Student: The target is a lysozyme inhibitor LprI family protein from Enterobacteriaceae: MRVMMMLLMLFSDLSYATDLECNKVQSSDQVYLCSKQSLEASDKKLNQEYRELLKSVSVQYSSHERLKDEFIKKIKISQRSWIDFRDKNCEVLSYQIDVGTHAYETSINLCKDKMTQERSKELGLILN

The starting design is a nanobody: EVQLVESGGGLVQAGGSLRLSCVASGITIRNRFMAWYRQPPGNERDWVATIVLDKTFEADSVKGRFTVSRDNAKNTLYLQMNSLEPEDTATYYCWDENEDIWGQGTLVTVSS

Predicted complex (target, then binder):
Amino acid sequence: MRVMMMLLMLFSDLSYATDLECNKVQSSDQVYLCSKQSLEASDKKLNQEYRELLKSVSVQYSSHERLKDEFIKKIKISQRSWIDFRDKNCEVLSYQIDVGTHAYETSINLCKDKMTQERSKELGLILN
Amino acid sequence: EVQLVESGGGLVQAGGSLRLSCVASGITIRNRFMAWYRQPPGNERDWVATIVLDKTFEADSVKGRFTVSRDNAKNTLYLQMNSLEPEDTATYYCWDENEDIWGQGTLVTVSS
């Protein structure tokens, strides 16, 4: 038995199994795990872009409190609506794949990943 | 009736190329989760490549040499195989996840 499994599991995180290299996919199950990782990365980037946008609005409108608050409110509402649309849209595009399978989750993750990357770029353009 | 029909296999020398086709009938392949598998003589079926939405994945052992694609207008899934090696000798199968259906397979033999 490879003692390496025990030693490599010093961190004890199943989702962090160190053998997963998304440049070296060897099985269909690894396609699923890699799609999950890609979405997690794009979600993290989107959250960073969103926070940077709110910060930039606060700085740029620091002497116009009412306009600042209203702009931030509109951004928050827009983002919440966009998240709901993303989730629903990806369900539509994945409809022909059996729910409850890794194939389904892979398709959902890849669809959301693409839309999330595009949204990050859109957020970056709001304040020129 | 749903059918997948593979073709394009044959005998090829190492270093050569082949393009496999999988023609689907009874379903439309757009937006489906589909894959190529191969079964070397006397062995289990191994995953080769997957296509889902506009994304493709190839097994590390074939990455850079094999490319999966589909032509929605022709309702056909392709596997382009370049730089073939004797280890690529296998029966190649097309698979559709939704119907859980396989084609009959097409034999690829790579001679040294």
């Amino acid at each position: 038995m490879r003692v390496m499994m025990m030693l490599l599991m010093l961190f004890s995180d199943l989702s962090y199994a160190t053998d997963l290299e998304c440049n070296k996919v060897q099985s269909s199950d690894q396609v699923y795990l890699c799609s999950k990782q890609s979405l997690e990365a794009s979600d993290k980037k989107l959250n960073q872009e969103y926070r940077e946008l709110l910060k930039s609005v606060s700085v740029q409108y620091s002497s116009h409190e009412r306009l600042k608050d209203e702009f931030i409110k509109k951004i928050k509402i827009s983002q919440r609506s966009w998240i709901d649309f993303r989730d629903k849209n990806c369900e539509v595009l994945s409809y022909q794949i059996d729910v409850g399978t890794h194939a389904y989750e892979t398709s959902i993750n890849l669809c959301k990943d693409k839309m999330t990357q595009e949204r990050s770029k859109e957020l970056g353009l709001i304040l020129n | 009736e749903v059918q997948l029909v593979e073709s394009g296999g044959g005998l090829v020398q190492a270093g050569g190329s082949l393009r496999l086709s999988c023609v689907a009938s009874g379903i439309t392949i757009r937006n489906r989760f589909m894959a190529w598998y191969r079964q070397p003589p006397g062995n289990e079926r191994d995953w080769v490549a997957t296509i889902v939405l506009d994304k493709t994945f190839e097994a590390d052992s074939v990455k850079g040499r094999f490319t999966v694609s589909r032509d929605n207008a022709k309702n056909t899934l392709y596997l382009q195989m370049n730089s073939l090696e004797p280890e690529d000798t296998a029966t190649y199968y097309c698979w559709d996840e939704n119907e859980d259906i396989w084609g009959q397979g097409t034999l690829v033999t790579v001679s040294s």

How does it sit on the target?

Tutor: Every structure and outcome here is a computed prediction, not a laboratory measurement. Numbering runs sequentially along each chain, without an antibody scheme.

The binder's framework Trp47 and Asp60 lie along the target's stretch from Lys24 to Val31. CDR2 covers the target helix bearing Ser107, Leu110 and Cys111, with binder Asp54 forming a salt bridge to target Lys114. CDR1 and CDR3 meet the target loop of Gln96, Ile97 and Asp98.

Student: Binder Phe33 rests on target Ile97, Ala103 and Thr106, and Val52 on target Ser107. Glu58 grazes target Val25, while Asn98 hydrogen-bonds to target Gln96 and Asp98. Is binding preserved in Phe33Tyr + Val52Ile + Glu58Tyr + Asn98Ser?

Tutor: No, predicted binding is greatly reduced. No reliable pose emerges, so the loss cannot be traced to one mutation.

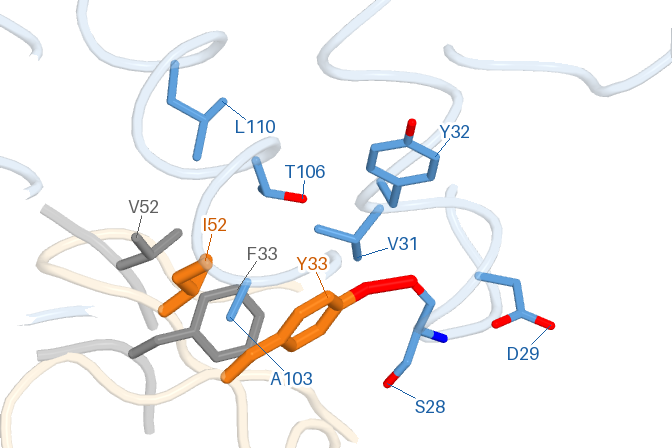
Phe33Tyr + Val52Ile near target Val31, Ala103, Thr106 and Leu110, with old side chains gray, new ones orange and target residues blue. Dashes in these pictures mark polar contacts in a single prediction; the text goes by what most predictions agree on, which may be fewer bonds.

Student: Binder Asn31 only brushes target Leu93, Gln96 and Ile97, near Asn98's hydrogen bonds. How does Asn31Leu + Asn98Asp fare against the starting design?

Tutor: It fares far worse in the prediction. Both positions lose a side-chain hydrogen-bond donor, but the placement is too uncertain to show whether that matters.

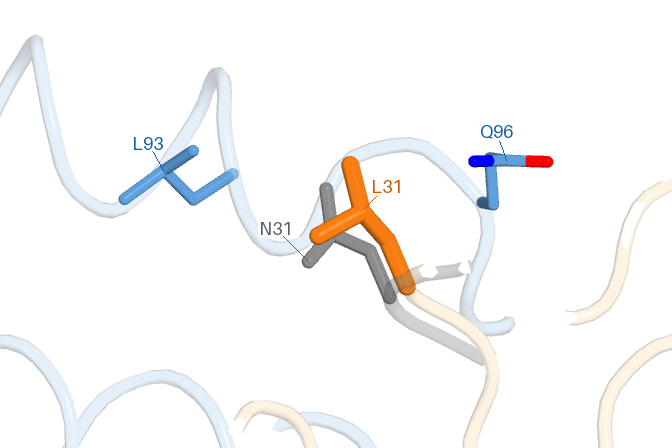
Asn31Leu, laid onto the earlier pose, beside target Leu93 and Gln96.

Student: Binder Thr50 scarcely reaches target Ser28, and Lys55 lies against target Leu110. Does Thr50His + Lys55Arg + Asn98Asp, which again changes the loop-binding asparagine, hurt binding?

Tutor: Yes, it badly hurts predicted binding. There is no dependable pose to explain why, and Asn98Asp is again mixed with other changes.

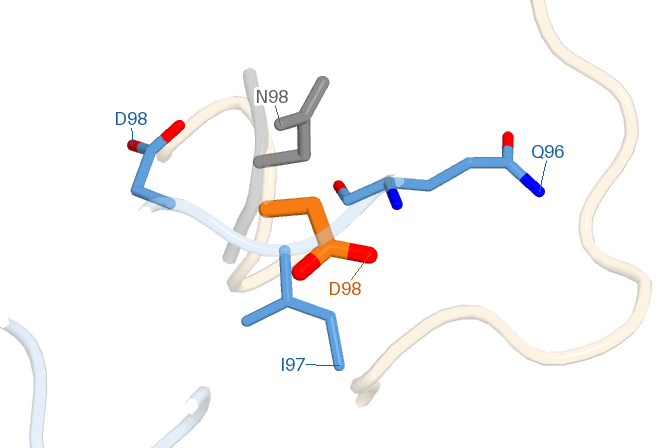
Asn98Asp, laid onto the earlier pose, beside target Gln96, Ile97 and Asp98.

Student: Lys55Tyr + Glu58Tyr + Asn98Ser replaces residues facing the target's Leu110, Val25 and Gln96 loop, respectively. Does it make a weaker binder?

Tutor: Yes, it is predicted to be weaker, with no settled placement. Two charged side chains become aromatic, but their effect cannot be separated from shortening binder residue 98.

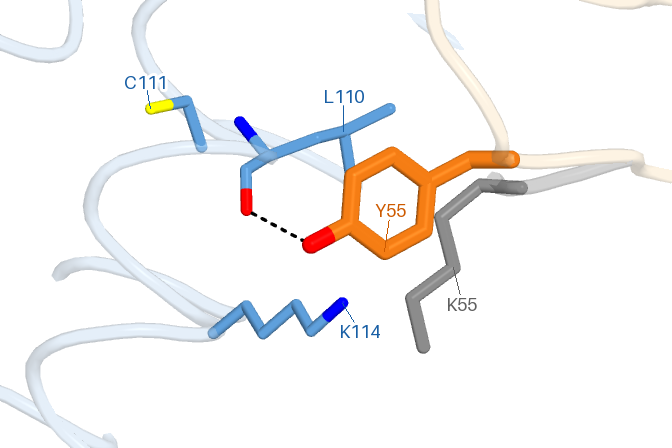
Lys55Tyr beside target Leu110, Cys111 and Lys114.

Student: Binder Arg30 makes a backbone hydrogen bond to target Gln96, Phe57 covers target Val31 and Leu110, and Glu97 touches target Ala103, close to the like-charged target Asp98. Would you keep or drop Arg30Lys + Phe57Ser + Glu97Asp?

Tutor: Drop it; predicted binding suffers greatly, and the pose is uncertain. Removing a ring from a hydrophobic patch is one plausible cause, and shortening Glu97 is another.

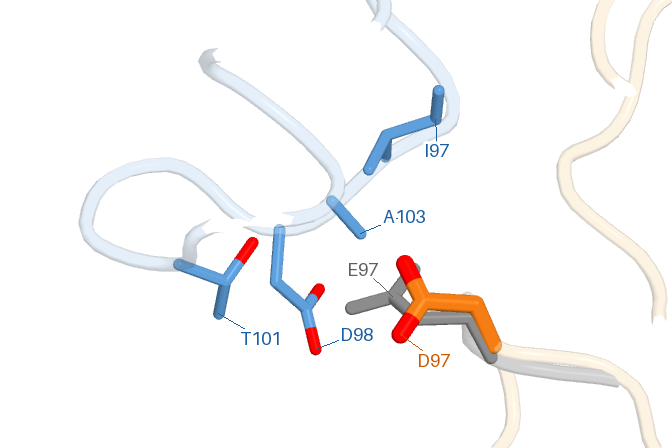
Glu97Asp, laid onto the earlier pose, near target Asp98, Thr101 and Ala103.

Student: Binder Leu53 sits on target Ser107 and Cys111, beside Asp54's salt bridge. Thr28 and Glu58 just skim target Gln96 and Val25, respectively. Would Thr28Ile + Leu53Ile + Asp54Lys + Glu58Arg hold on more firmly?

Tutor: No, it is expected to hold far less firmly. No trustworthy pose is available, but lysine at 54 would face target Lys114, possibly turning attraction into repulsion.

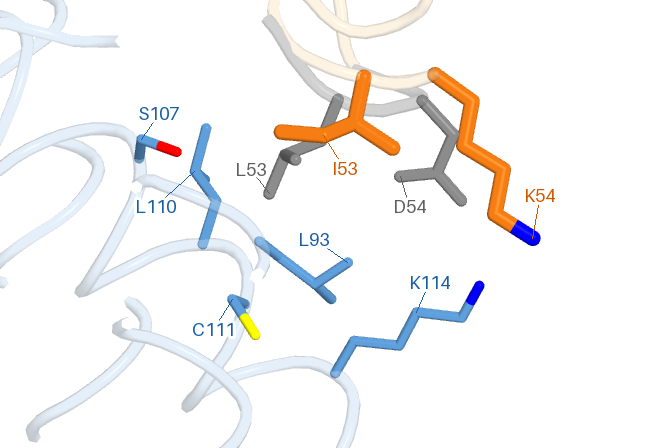
Leu53Ile + Asp54Lys, laid onto the earlier pose, near target Ser107, Cys111 and Lys114.

Student: Asn31Met + Val52Tyr + Phe57Val + Asn98Tyr changes two residues by the target's Gln96 loop, plus those covering target Ser107, Val31 and Leu110. Is binding preserved?

Tutor: No, modelled binding is reduced, and the nanobody sits differently. Met31 meets target Ile97, Tyr52 meets target Ser28 and Val31, and Val57 meets target Val25, while Tyr98 finds no lasting partner. The redistributed bulk may fit the original pose poorly. The starting design remains the best design so far.

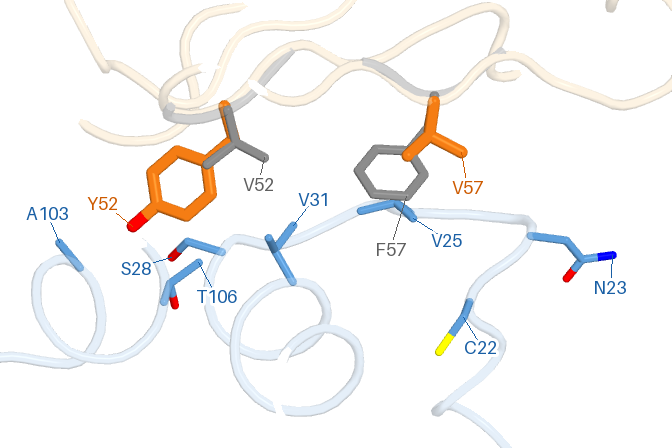
Val52Tyr + Phe57Val near target Val25, Ser28 and Val31, with the old binder laid onto the new pose.

Student: Binder Ala59 grazes target Val25, as Thr50 does target Ser28, while Phe33 and Asn98 engage the target loop around Ile97. How does Phe33Pro + Thr50His + Ala59Asn + Asn98Asp fare?

Tutor: It fares better in the prediction, and all four mutations carry forward. Pro33 retains target Ile97 and Ala103, His50 reaches target Val31, and Asn59 hydrogen-bonds to the backbone of target Gln26. Binder Asp98 hydrogen-bonds to the backbone of target Asp98, despite their like charges. Val52 also gains target Thr106 and Leu110, and Glu97 no longer crowds that target acid.

Thr50His and Asn98Asp also appear together in a much poorer design, so context matters. Perhaps the compact proline lets its neighbors settle closer.

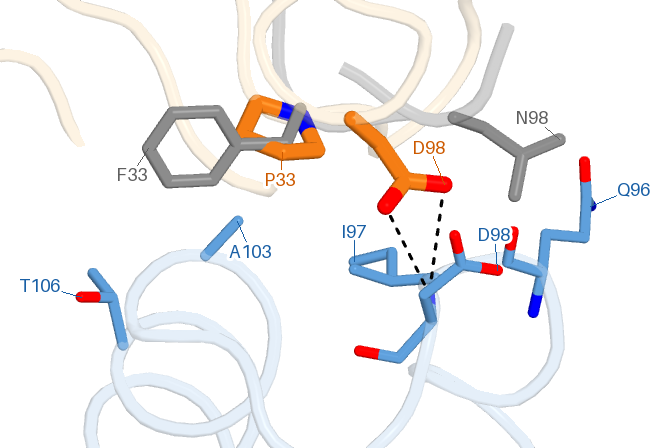
Asn98Asp + Phe33Pro near target Gln96, Ile97, Asp98 and Ala103.

Student: Now binder Asn31 has no stable contact, Leu53 touches target Leu110 and Cys111, and Lys55 touches target Leu110. Does Asn31Leu + Leu53Gln + Lys55Arg hurt binding?

Tutor: No, it helps predicted binding, and this becomes the best design so far. Leu31 lies against target Leu93, Gln53 hydrogen-bonds to target Ser107, and Arg55 keeps target Leu110 while forming a salt bridge to target Asp113. Each side chain suits its partner's chemistry, so any of them may contribute.

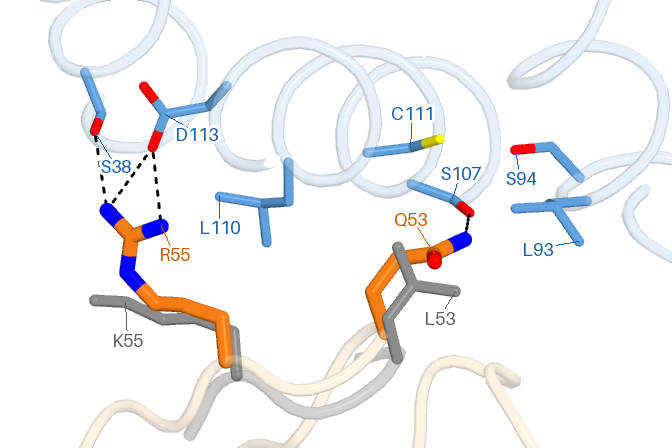
Leu53Gln + Lys55Arg near target Ser107, Leu110, Cys111 and Asp113.

Student: His50Thr + Gln53Leu restores two starting residues where the binder meets target Val31, Ser107 and Cys111. Does it make a weaker binder?

Tutor: Yes, it is computed to be weaker. Thr50 makes no lasting contact, and Leu53 retains only target Cys111. This suggests that the histidine's packing, the glutamine's hydrogen bond or both are useful.

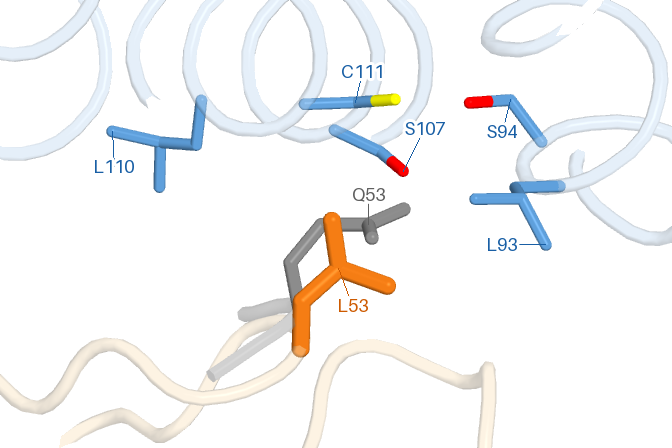
Gln53Leu near target Leu93, Ser107 and Cys111.

Student: Neither binder Arg30 nor Glu99 consistently touches the target in the best design so far. Would you keep or drop Arg30Ser + Glu99Lys?

Tutor: Keep it; predicted binding improves, and both mutations carry forward. Ser30 still has no regular partner, but Lys99 forms a salt bridge with target Asp98. Putting a positive charge near that acid is the likelier explanation, although the two changes come together.

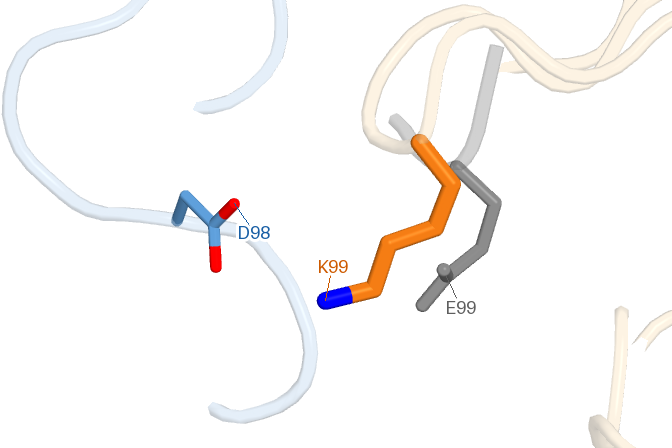
Glu99Lys beside target Asp98.

Student: Binder Glu97 rests on target Ala103, and binder Asp98 holds the target loop at Ile97 and Asp98. Would Glu97Tyr + Asp98Phe grip more firmly?

Tutor: No, the predicted grip is far looser, with no credible pose. Two rings may be too bulky here, and phenylalanine's side chain cannot hydrogen-bond to the target backbone.

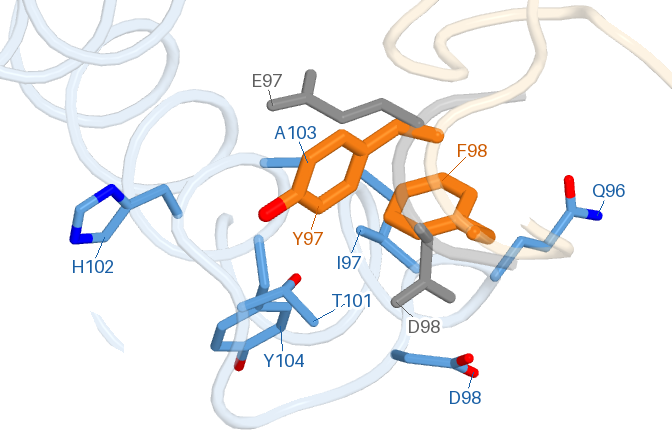
Asp98Phe + Glu97Tyr near target Ile97, Asp98, Thr101 and Ala103.

Student: Binder Thr28 skims target Gln96, and Leu31 touches target Leu93. Gln53 now hydrogen-bonds to the target's Leu93 backbone as well as its Ser107, and Arg55 pairs with target Asp113. Is binding preserved in Thr28Asn + Leu31Phe + Gln53Arg + Arg55Gln?

Tutor: No, predicted binding is reduced. Asn28 and Phe31 make little contact. Arg53 keeps the backbone bond but loses the one to target Ser107, and Gln55 stays on target Leu110 without a salt bridge. Those lost polar pairings probably contribute.

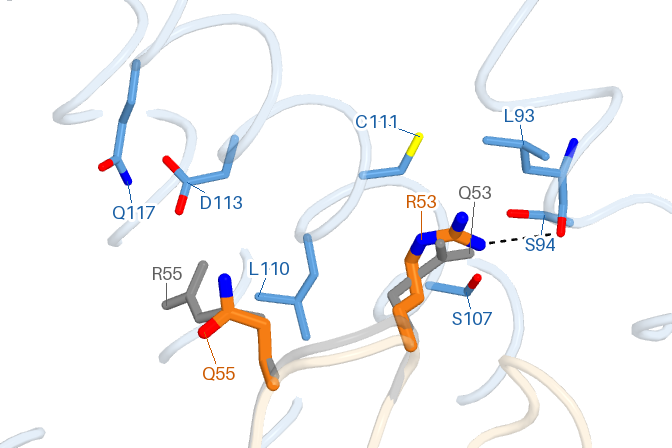
Gln53Arg + Arg55Gln near target Leu93, Ser107, Leu110 and Asp113.

Student: Glu97Thr + Asp98Asn neutralizes the binder acids resting on the target's Ala103 and its Ile97 loop. How does it fare against the best design so far?

Tutor: It is predicted to fare far worse. Asn98 keeps the loop contacts, but Thr97 hardly reaches target Ala103, and Gln53 loses its bond to target Leu93's backbone. These modest changes do not fully explain so large a drop, especially since a like-charge pairing disappears.

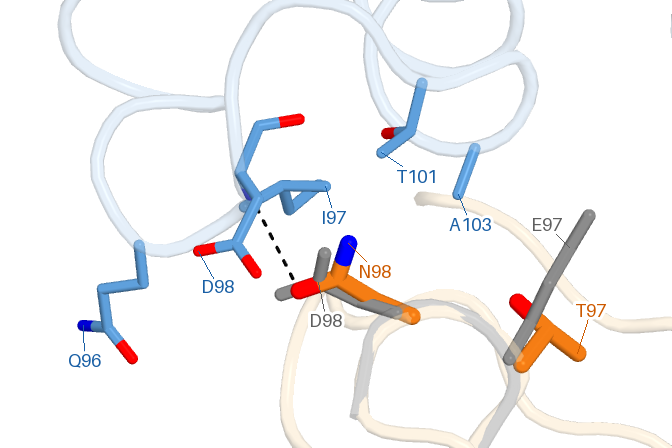
Asp98Asn + Glu97Thr near target Ile97, Asp98 and Ala103.

Student: Binder Arg32 hydrogen-bonds to target Gln96's backbone, while Gln53 and Arg55 engage target Leu93, Ser107 and Asp113. Does Arg32Ser + Gln53Tyr + Arg55Val hurt binding?

Tutor: Yes, modelled binding suffers badly. Ser32 loses contact, Tyr53 leans on target Leu93, Cys111 and Lys114, and Val55 on target Leu110. The hydrogen bonds at these positions vanish, as do the salt bridges from binder 55 and 99. Packing alone seems a poor substitute.

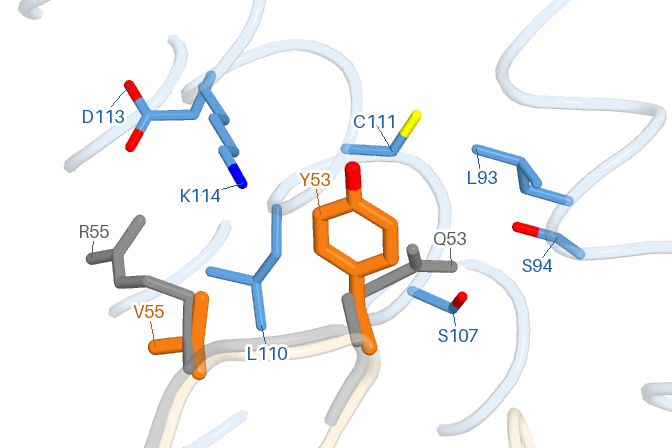
Gln53Tyr + Arg55Val near target Leu93, Ser107, Leu110, Asp113 and Lys114.

Student: Binder Asp54 both lies against target Lys114 and pairs with its charge, while binder Asp98 bonds to the target loop's backbone. Would Asp54Glu + Asp98His hold on more firmly?

Tutor: No, it is expected to hold far less firmly. Glu54 keeps the salt bridge but loses the packing, and His98 touches the loop without the hydrogen bond. Arg32's hydrogen bond and Lys99's salt bridge also disappear, suggesting a wider disturbance around that loop.

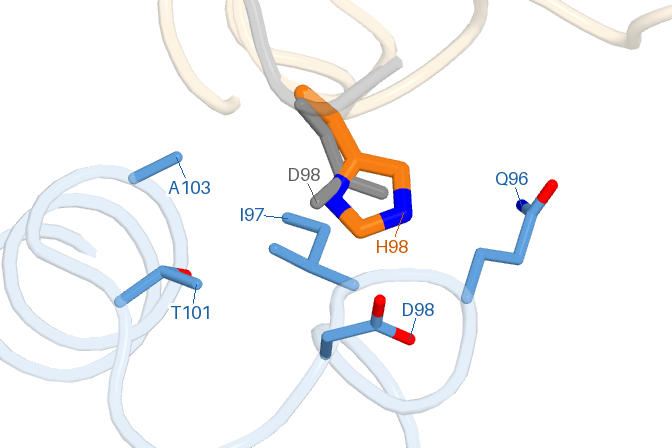
Asp98His near target Gln96, Ile97 and Asp98.

Student: Which design is best overall?

Tutor: The one carrying Arg30Ser + Asn31Leu + Phe33Pro + Thr50His + Leu53Gln + Lys55Arg + Ala59Asn + Asn98Asp + Glu99Lys. It has a confidently modelled interface and is predicted to bind far better than the start.

Its sequence is: EVQLVESGGGLVQAGGSLRLSCVASGITISLRPMAWYRQPPGNERDWVAHIVQDRTFENDSVKGRFTVSRDNAKNTLYLQMNSLEPEDTATYYCWDEDKDIWGQGTLVTVSS

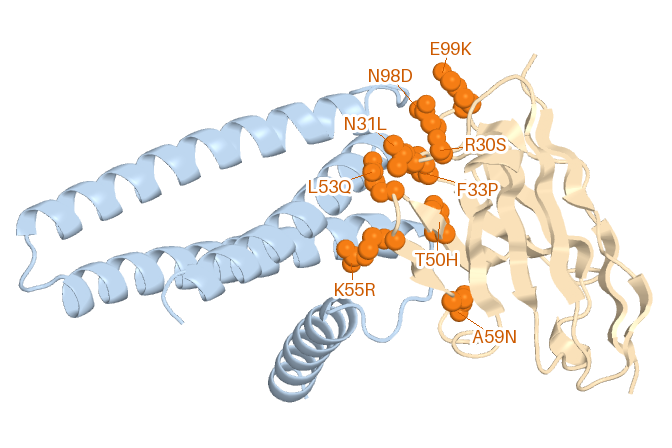
The whole final complex, with the target pale blue, the binder pale orange and side chains that differ from the start as orange spheres.

Student: What does this target want from a binder?

Tutor: The predictions favor hydrophobic packing surrounded by well-matched polar contacts, though grouped mutations leave individual credit uncertain. Binder Trp47, His50 and Phe57 place rings on target Val31, Leu31 covers target Leu93, and compact Pro33 and Val52 fit against the target's Ala103 to Leu110 helix. Asn59 and Asp60 hydrogen-bond to the target backbone at Gln26 and Val25.

In CDR2, the favored pattern is glutamine at 53 for target Ser107 and Leu93, aspartate at 54 for target Lys114, and arginine at 55 for target Asp113. For the target's Gln96 to Asp98 loop, it is binder Arg32, a small hydrogen-bond acceptor in binder Asp98 and a positive charge at 99, with Glu97 reaching target Ala103.

The predictions disfavor designs that put rings at binder 97 or 98, shrink Phe57, reverse the charge at 54, or give up the polar contacts at 53 and 55. They also argue against neutralizing the binder's Glu97 and Asp98 together merely because a target acid lies nearby.